Biochemist: The target is an HMA domain-containing protein: MKTILVFKTSVWGESQVRQLRPLLNQLVNKDGCWNFDLEDCDNILRVETQAVQAPSIASLLHSNGFHCEELH

The starting antibody Fv, numbered sequentially along each chain, is: VH: EVQLVQSGAEVKKPGESLKISCKGSGYDFTDDGIGWVRQMPGKGLEWMGIINPGSSIARYSPSFQGQVTISADKSITTAYLQWSSLKASDTAMYYCARVTYEGRYYFDYWGQGTLVTVSS VL: DIVMTQTPLSSPVTLGQPASISCRSSQSLVSSYGDNRLSWLQQRPGQPPRLLIYKASNRLSGVPDRFSGSGAGTDFTLKISRVEAEDVGVYYCMQTHKKPLTFGGGTKVEIK

Predicted structure:
């Protein structure tokens, strides 16, 4: 069963999404999908996944210099 | 204390270029966004766009996309609003304001304004 | 774009009497956090705007308690319980839920 994980981020624009794309693809795409909603002022990352845990997503963004906070 | 200090008033002719500035102090300049707001004489407030000074990535209101350039130089904690060719309709007061990142996303500190007068 | 509609356009008020300003949005302003991304700004004559209320009802430190904000979703109100001379100016609502950020048209409060 896939779950939906939602995060507030500091990702601001398309160039930063492009920077993260290969990393997010590697982490998520075999079991799910992801997208950013940058029109939302919280710069939302949505991840649909069967196996990936929220701390793994947060750690990925943090290690690349971005804030990432899971929303419940 | 957080301060946003804008460059002084400008009197220009149509077709001239202009770059006005907004210098932030009293906080980590890269932690928060800087927005630009136009107020035409006797009119309300219009959001022009916002920049993340850490990344230098700007997002524009559709009404101002392609009309102005928003930029920042984090080494001198300064944001800029720039026109390549001014029009008389650009005559207005221009404010910069800080947008907090901390999940509150609101304009808590405002610059004093820069009056731009474009006369034919 | 989220359209912000403010009423009235002008609110002449006798000193010491209340004032009430309405702001309506074309879409919900409720964020993914569940808060309302609606701010109220005051612009006194000849001055830059000043933040009064954020998240619909939270008064910024240093703002007098005669100012109060209420509402949720698409319908918001700013109230001044007892208008003072220093409250003269134009009041704007502003949404910060979605880009582009948008303002209401403003309400001029003046002493009659």
């Amino acid at each position: 069963m896939k779950t939906i994980l939602v995060f507030k981020t500091s990702v601001w624009g398309e160039s930063q999404v492009r920077q993260l794309r290969p990393l997010l693809n590697q982490l998520v795409n075999k079991d799910g999908c992801w997208n950013f909603d940058l029109e939302d002022c919280d710069n939302i990352l949505r991840v649909e996944t069967q196996a990936v845990q929220a701390p793994s997503i947060a750690s990925l963004l943090h290690s690349n210099g971005f804030h990432c906070e899971e929303l419940h | 204390e957080v301060q946003l200090v804008q460059s002084g008033a400008e009197v220009k002719k149509p077709g001239e270029s202009l770059k006005i500035s907004c210098k932030g102090s009293g906080y980590d300049f890269t932690d928060d966004g800087i927005g630009w707001v136009r107020q035409m004489p006797g009119k309300g407030l219009e959001w022009m766009g916002i920049i993340n000074p850490g990344s230098s990535i700007a997002r524009y209101s559709p009404s101002f996309q392609g009309q102005v350039t928003i930029s920042a130089d984090k080494s001198i904690t300064t944001a800029y609003l720039q026109w390549s060719s001014l029009k008389a309709s650009d005559t207005a007061m221009y404010y910069c304001a800080r947008v907090t990142y901390e999940g509150r996303y609101y304009f808590d500190y405002w610059g004093q304004g820069t009056l731009v007068t474009v006369s034919s | 774009d989220i359209v912000m509609t403010q009423t009235p356009l002008s609110s002449p008020v006798t000193l010491g009497q209340p004032a009430s300003i309405s702001c309506r949005s074309s879409q919900s302003l409720v964020s993914s956090y569940g808060d309302n991304r609606l701010s109220w700004l005051q612009q006194r004559p000849g001055q830059p705007p000043r933040l009064l209320i954020y998240k619909a009802s939270n008064r910024l430190s240093g703002v007098p308690d005669r100012f109060s904000g209420s509402g949720a979703g698409t319908d918001f109100t700013l109230k001044i319980s007892r208008v003072e001379a220093e409250d003269v100016g134009v009041y704007y609502c502003m949404q910060t839920h979605k880009k582009p950020l948008t303002f209401g048209g403003g309400t001029k409060v003046e002493i009659k």

Structural biologist: All structures and binding outcomes here are computed predictions, not assay measurements.

Biochemist: What does VL Y33E do in the first round?

Structural biologist: VL Tyr33, in CDR-L1, lies against target Lys8, Asp42 and Leu71 and hydrogen-bonds to Glu69. Predicted affinity increases, making this the best design so far. The glutamate keeps the Leu71 contact and forms a salt bridge with Lys8, which may offset having Asp42 and Glu69 nearby. Shedding the bulky ring could also help.

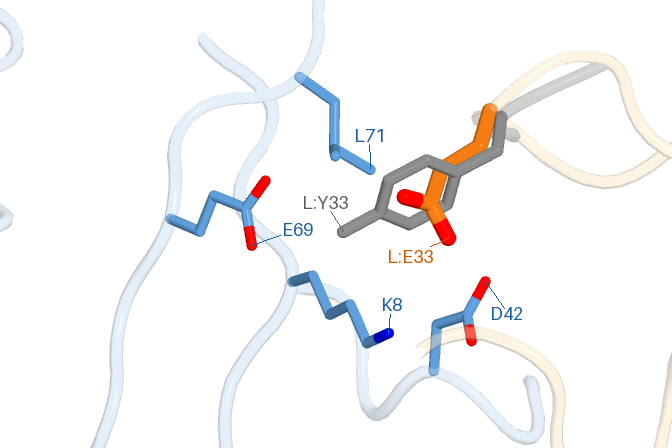
VL Y33E, old side chain gray and new orange, with target Lys8, Asp42, Glu69 and Leu71 in blue. Each close-up shows one of several predicted models, with close polar atoms joined by dashes; the text follows the consensus of the predictions, so the two can differ.

Biochemist: What about VH Y105P + VL S31R?

Structural biologist: VH Tyr105, in CDR-H3, rests on target Cys41, while VL Ser31 grazes Asp42. Predicted binding is much weaker, so both edits are dropped. The arginine pairs with target Asp40 and Asp42, but the proline makes no lasting contact, and CDR-H2 loses hydrogen bonds to target Trp12 and Leu38. Proline may distort its loop, though either edit could be responsible.

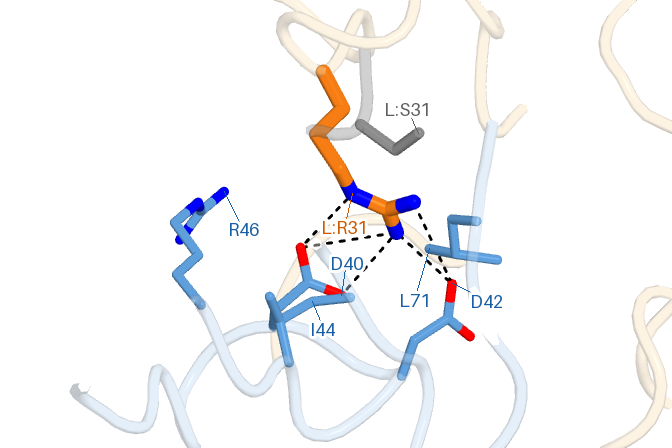
VL S31R near target Asp40, Asp42 and Ile44, with the old binder overlaid on the new pose.

Biochemist: And VL T96V?

Structural biologist: VL Thr96, in CDR-L3, only brushes target Cys41. Predicted affinity decreases sharply, and threonine stays. Valine touches Cys41 just as lightly, so local contacts don't explain this. Several VH contacts rearrange, hinting that the hydroxyl supports loop shape.

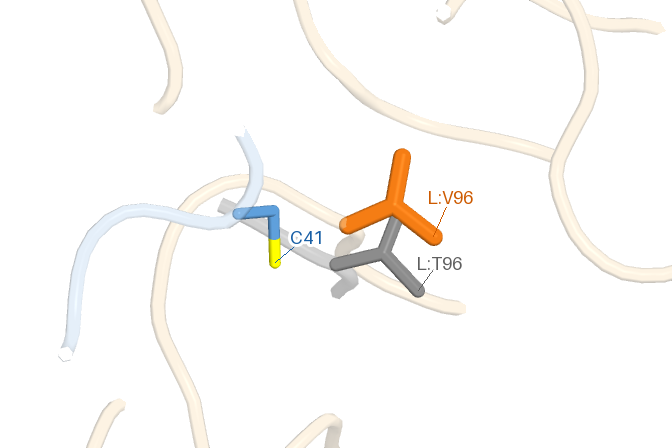
VL T96V beside target Cys41.

Biochemist: How does VH A58G + VH Y101I fare?

Structural biologist: VH Ala58 skims target Trp12, and VH Tyr101 leans against it. Predicted affinity is about the same, and neither edit is kept. Glycine remains marginal and isoleucine still meets Trp12, suggesting that another hydrophobic side chain can serve at VH 101.

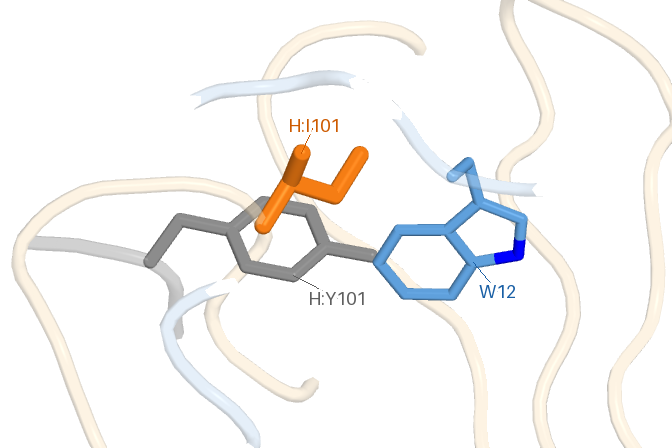
VH Y101I beside target Trp12.

Biochemist: What happens with VH E102Y + VL K98R?

Structural biologist: VH Glu102 has no stable contact, while VL Lys98 forms salt bridges with target Asp37 and Asp40. The pair gives stronger predicted binding and joins the best design so far. The tyrosine reaches target His67, and the arginine bridges Asp37 and Glu39. Added ring contact or the broader reach of arginine's charged group could help, but this round cannot separate them.

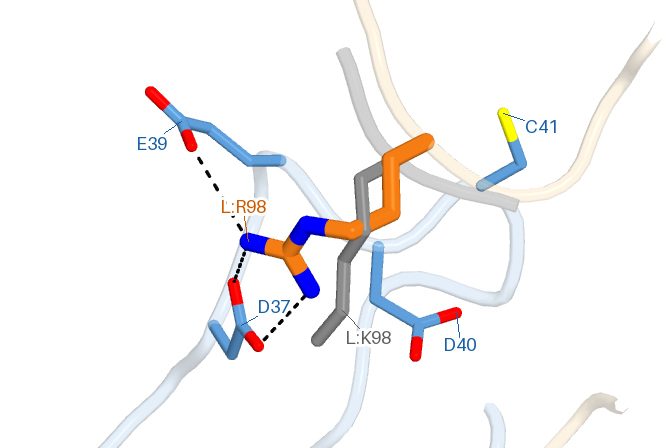
VL K98R with target Asp37, Glu39 and Asp40.

Biochemist: Next is VL H97Y.

Structural biologist: VL His97 shares a backbone-to-backbone hydrogen bond with target Cys41. Predicted binding is essentially unchanged, so histidine remains. Tyrosine makes the same bond, which needs no particular side chain, and its ring apparently adds nothing.

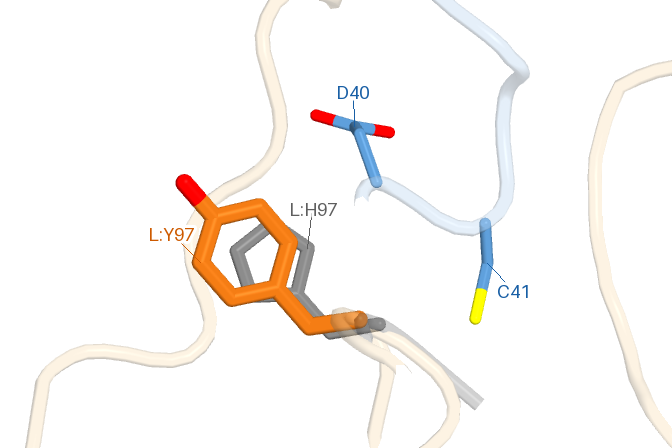
VL H97Y near target Asp40 and Cys41.

Biochemist: And VL S32R?

Structural biologist: VL Ser32 lightly touches target Asp40, Ile44 and Leu71. Predicted affinity holds about level, and the edit is left out. Arginine lies against target Val6 and Leu71 but finds no salt bridge, so the cost of shielding its charge from water may cancel the added contact.

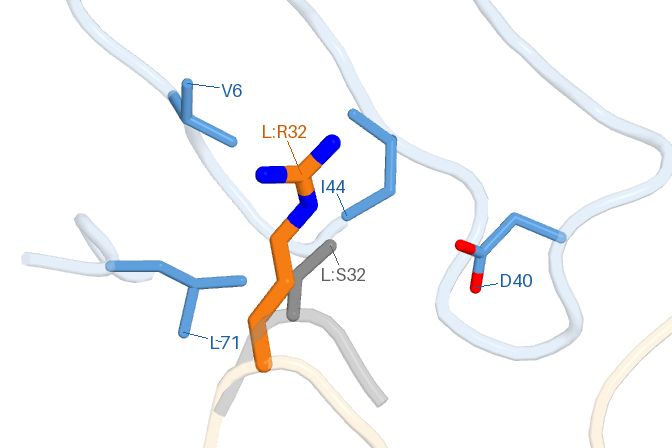
VL S32R with target Val6, Asp40, Ile44 and Leu71.

Biochemist: What comes of VH I57Y + VL L101F?

Structural biologist: VH Ile57, in CDR-H2, contacts Gln16 on a target helix, and VL Leu101 just reaches target Cys41. There is a large decrease in predicted affinity, and both edits are discarded. The complex cannot be placed reliably, so there are no new contacts to interpret. Either larger ring might crowd the interface.

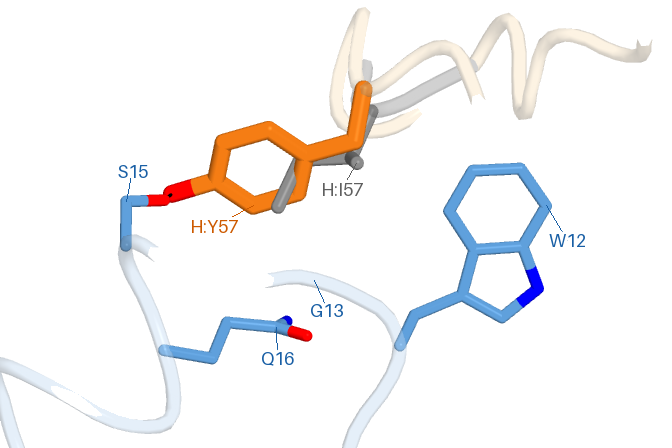
VH I57Y with target Trp12, Gly13, Ser15 and Gln16.

Biochemist: How about VH R59K + VL R37Y?

Structural biologist: VH Arg59 lies along target Trp12 and hydrogen-bonds to the backbone of Trp12 and Leu38. VL Arg37 forms a salt bridge with target Asp42. Predicted binding is weaker, so both arginines stay. Lysine still touches Trp12 but loses the backbone bonds, and tyrosine replaces the salt bridge with a hydrogen bond. Either loss could account for the decrease.

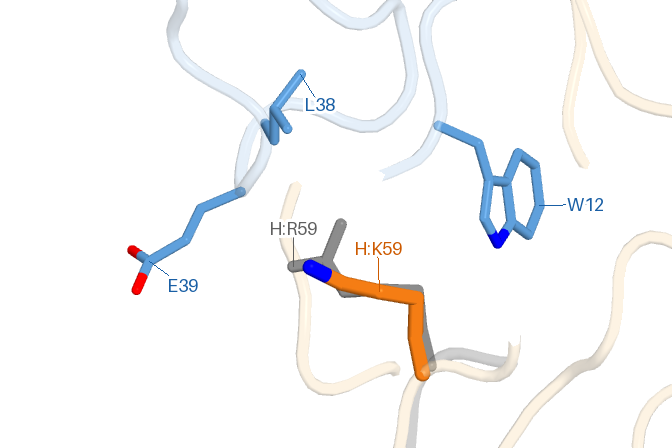
VH R59K with target Trp12, Leu38 and Glu39.

Biochemist: What does VH Y102E + VL E33M give?

Structural biologist: VH Tyr102 contacts target His67, while VL Glu33 pairs with target Lys8 and touches Leu71. Predicted affinity hardly moves, and the best design so far stands. The restored glutamate only grazes Lys8, and methionine lies against Lys8 and Leu71. Relief from nearby negative charges may balance the lost salt bridge, so VL 33 may not need a charge, though the two edits could mask each other.

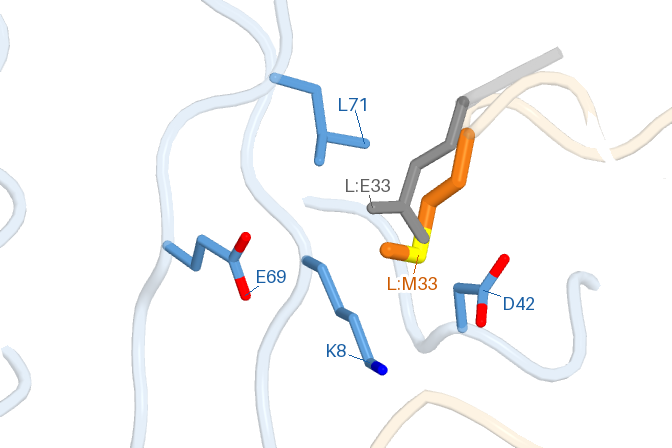
VL E33M with target Lys8, Asp42, Glu69 and Leu71.

Biochemist: And VH I57T + VL S32G?

Structural biologist: VH Ile57 sits against target Gln16, and VL Ser32 skims target Asp40, Ile44 and Leu71. Predicted affinity decreases, and the pair is set aside. Threonine contacts target Trp12 rather than Gln16, while glycine retains only a faint touch on Leu71. Lost hydrophobic surface or a looser CDR-L1 could be the cause.

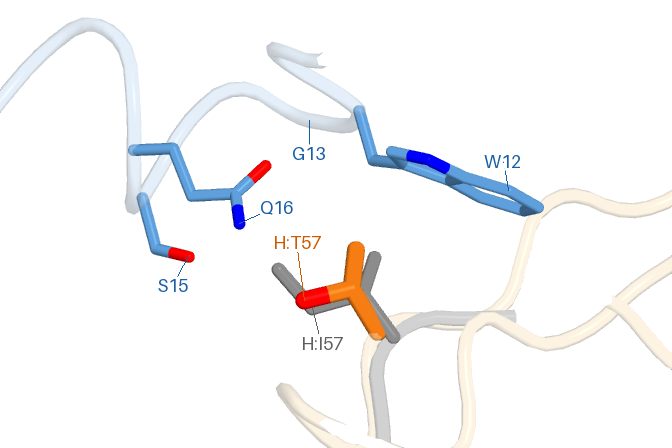
VH I57T near target Trp12 and Gln16.

Biochemist: What about VH I57N + VH Y106K?

Structural biologist: VH Ile57 again starts against target Gln16, while VH Tyr106 has no consistent target contact. This round yields weaker predicted binding, so neither edit carries forward. Asparagine shifts to target Trp12, and lysine finds no partner on the target. Isoleucine's size and nonpolar surface may suit VH 57, although each replacement comes with a second edit.

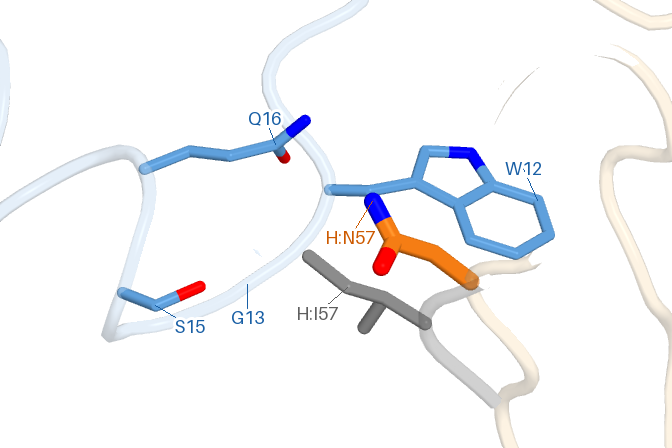
VH I57N near target Trp12 and Gln16.

Biochemist: Next is VH Y102F + VL R98G.

Structural biologist: VH Tyr102 meets target His67, and VL Arg98 bridges target Asp37 and Glu39. Predicted binding is far weaker, and both edits are rejected. No dependable binding arrangement emerges. Glycine removes a positive charge and may loosen CDR-L3, which seems a likelier cause than tyrosine's lost hydroxyl, but neither edit is isolated.

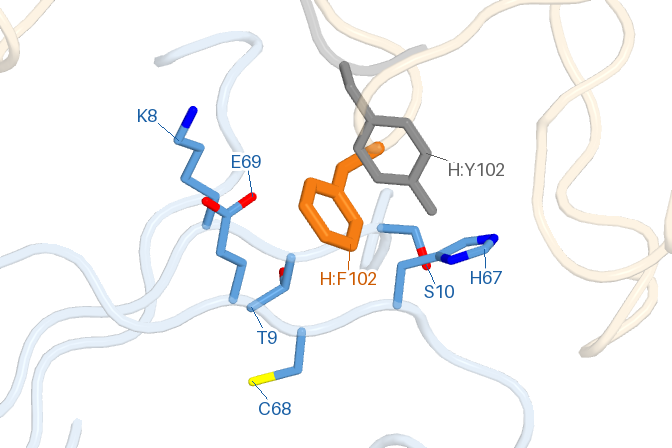
VH Y102F with target Lys8, Ser10, His67 and Glu69.

Biochemist: How does VH G33P + VL H97K fare?

Structural biologist: VH Gly33, in CDR-H1, makes no persistent contact, and VL His97 has its backbone bond to target Cys41. Predicted affinity increases, and both edits enter the best design so far. Proline settles against target Trp12, while lysine keeps the backbone bond and adds a salt bridge to target Asp40, which tyrosine there did not offer. Either the fuller enclosure of Trp12 or the new charge pair may be responsible.

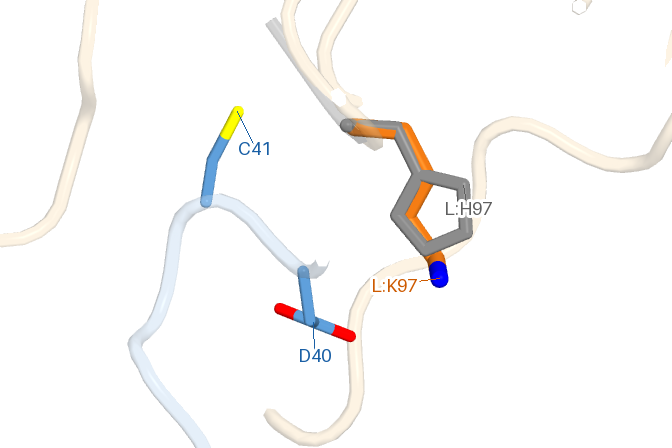
VL H97K with target Asp40 and Cys41.

Biochemist: And VH G103H + VL K99Y?

Structural biologist: VH Gly103 brushes target Lys8 and Asp42. VL Lys99 hydrogen-bonds to the backbone of target Leu38 and Glu39. Predicted binding is about as strong as before, and neither edit is adopted. Histidine makes no stable contact. Tyrosine keeps the Glu39 bond and touches target Cys41, but the Leu38 bond disappears, as does the salt bridge from VL Lys97 to target Asp40. Gains and losses plausibly cancel.

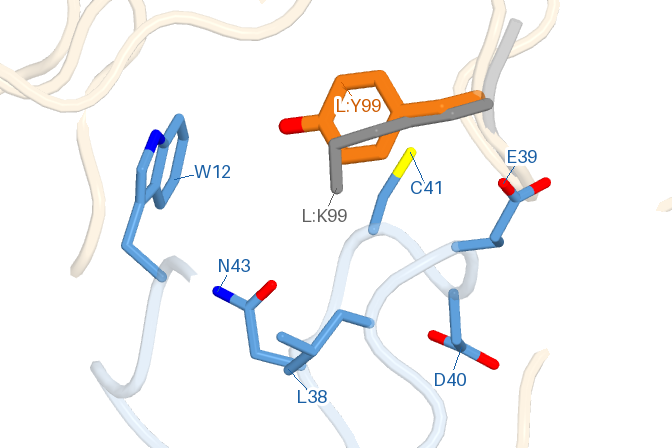
VL K99Y with target Leu38, Glu39, Asp40 and Cys41.

Biochemist: Which design is best overall?

Structural biologist: It carries VH G33P + VH E102Y + VL Y33E + VL H97K + VL K98R. Its predicted binding is much stronger than the starting design's, with moderate confidence in the modelled interface. Its sequence is: VH: EVQLVQSGAEVKKPGESLKISCKGSGYDFTDDPIGWVRQMPGKGLEWMGIINPGSSIARYSPSFQGQVTISADKSITTAYLQWSSLKASDTAMYYCARVTYYGRYYFDYWGQGTLVTVSS VL: DIVMTQTPLSSPVTLGQPASISCRSSQSLVSSEGDNRLSWLQQRPGQPPRLLIYKASNRLSGVPDRFSGSGAGTDFTLKISRVEAEDVGVYYCMQTKRKPLTFGGGTKVEIK

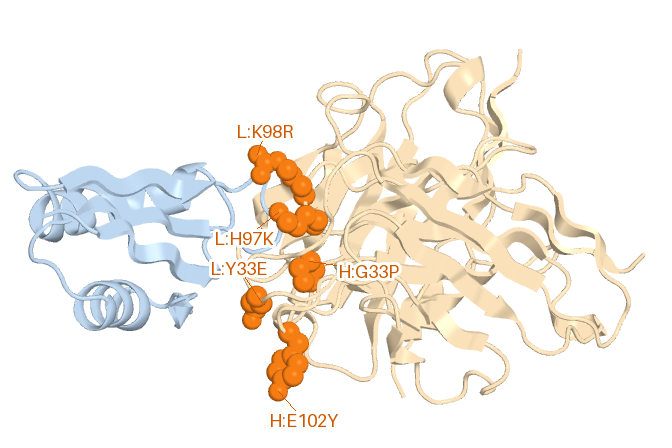
The final complex, target pale blue and binder pale orange, with side chains that differ from the start as orange spheres.

Biochemist: What does this target want from a binder?

Structural biologist: The predictions favor enclosing target Trp12 with VH Pro33, Ile50, Asn52, Ile57, Arg59 and Tyr101. That means plenty of nonpolar surface, with the arginine also bonding to the target's backbone.

They also favor positive side chains along the target's acidic stretch from Asp37 to Asp42, supplied by VL Arg37, Lys97 and Arg98, while VL 97 and 99 make backbone bonds to target Cys41 and Glu39. At VL 33, facing target Lys8 and Leu71, glutamate is preferred to tyrosine, and methionine may also serve.

The predictions argue against valine at VL 96, despite that position's scant contact. Less certainly, because the edits come in pairs, they disfavor replacing VH Ile57, VH Arg59 or VL Arg37, and putting proline at VH 105 or glycine at VL 98.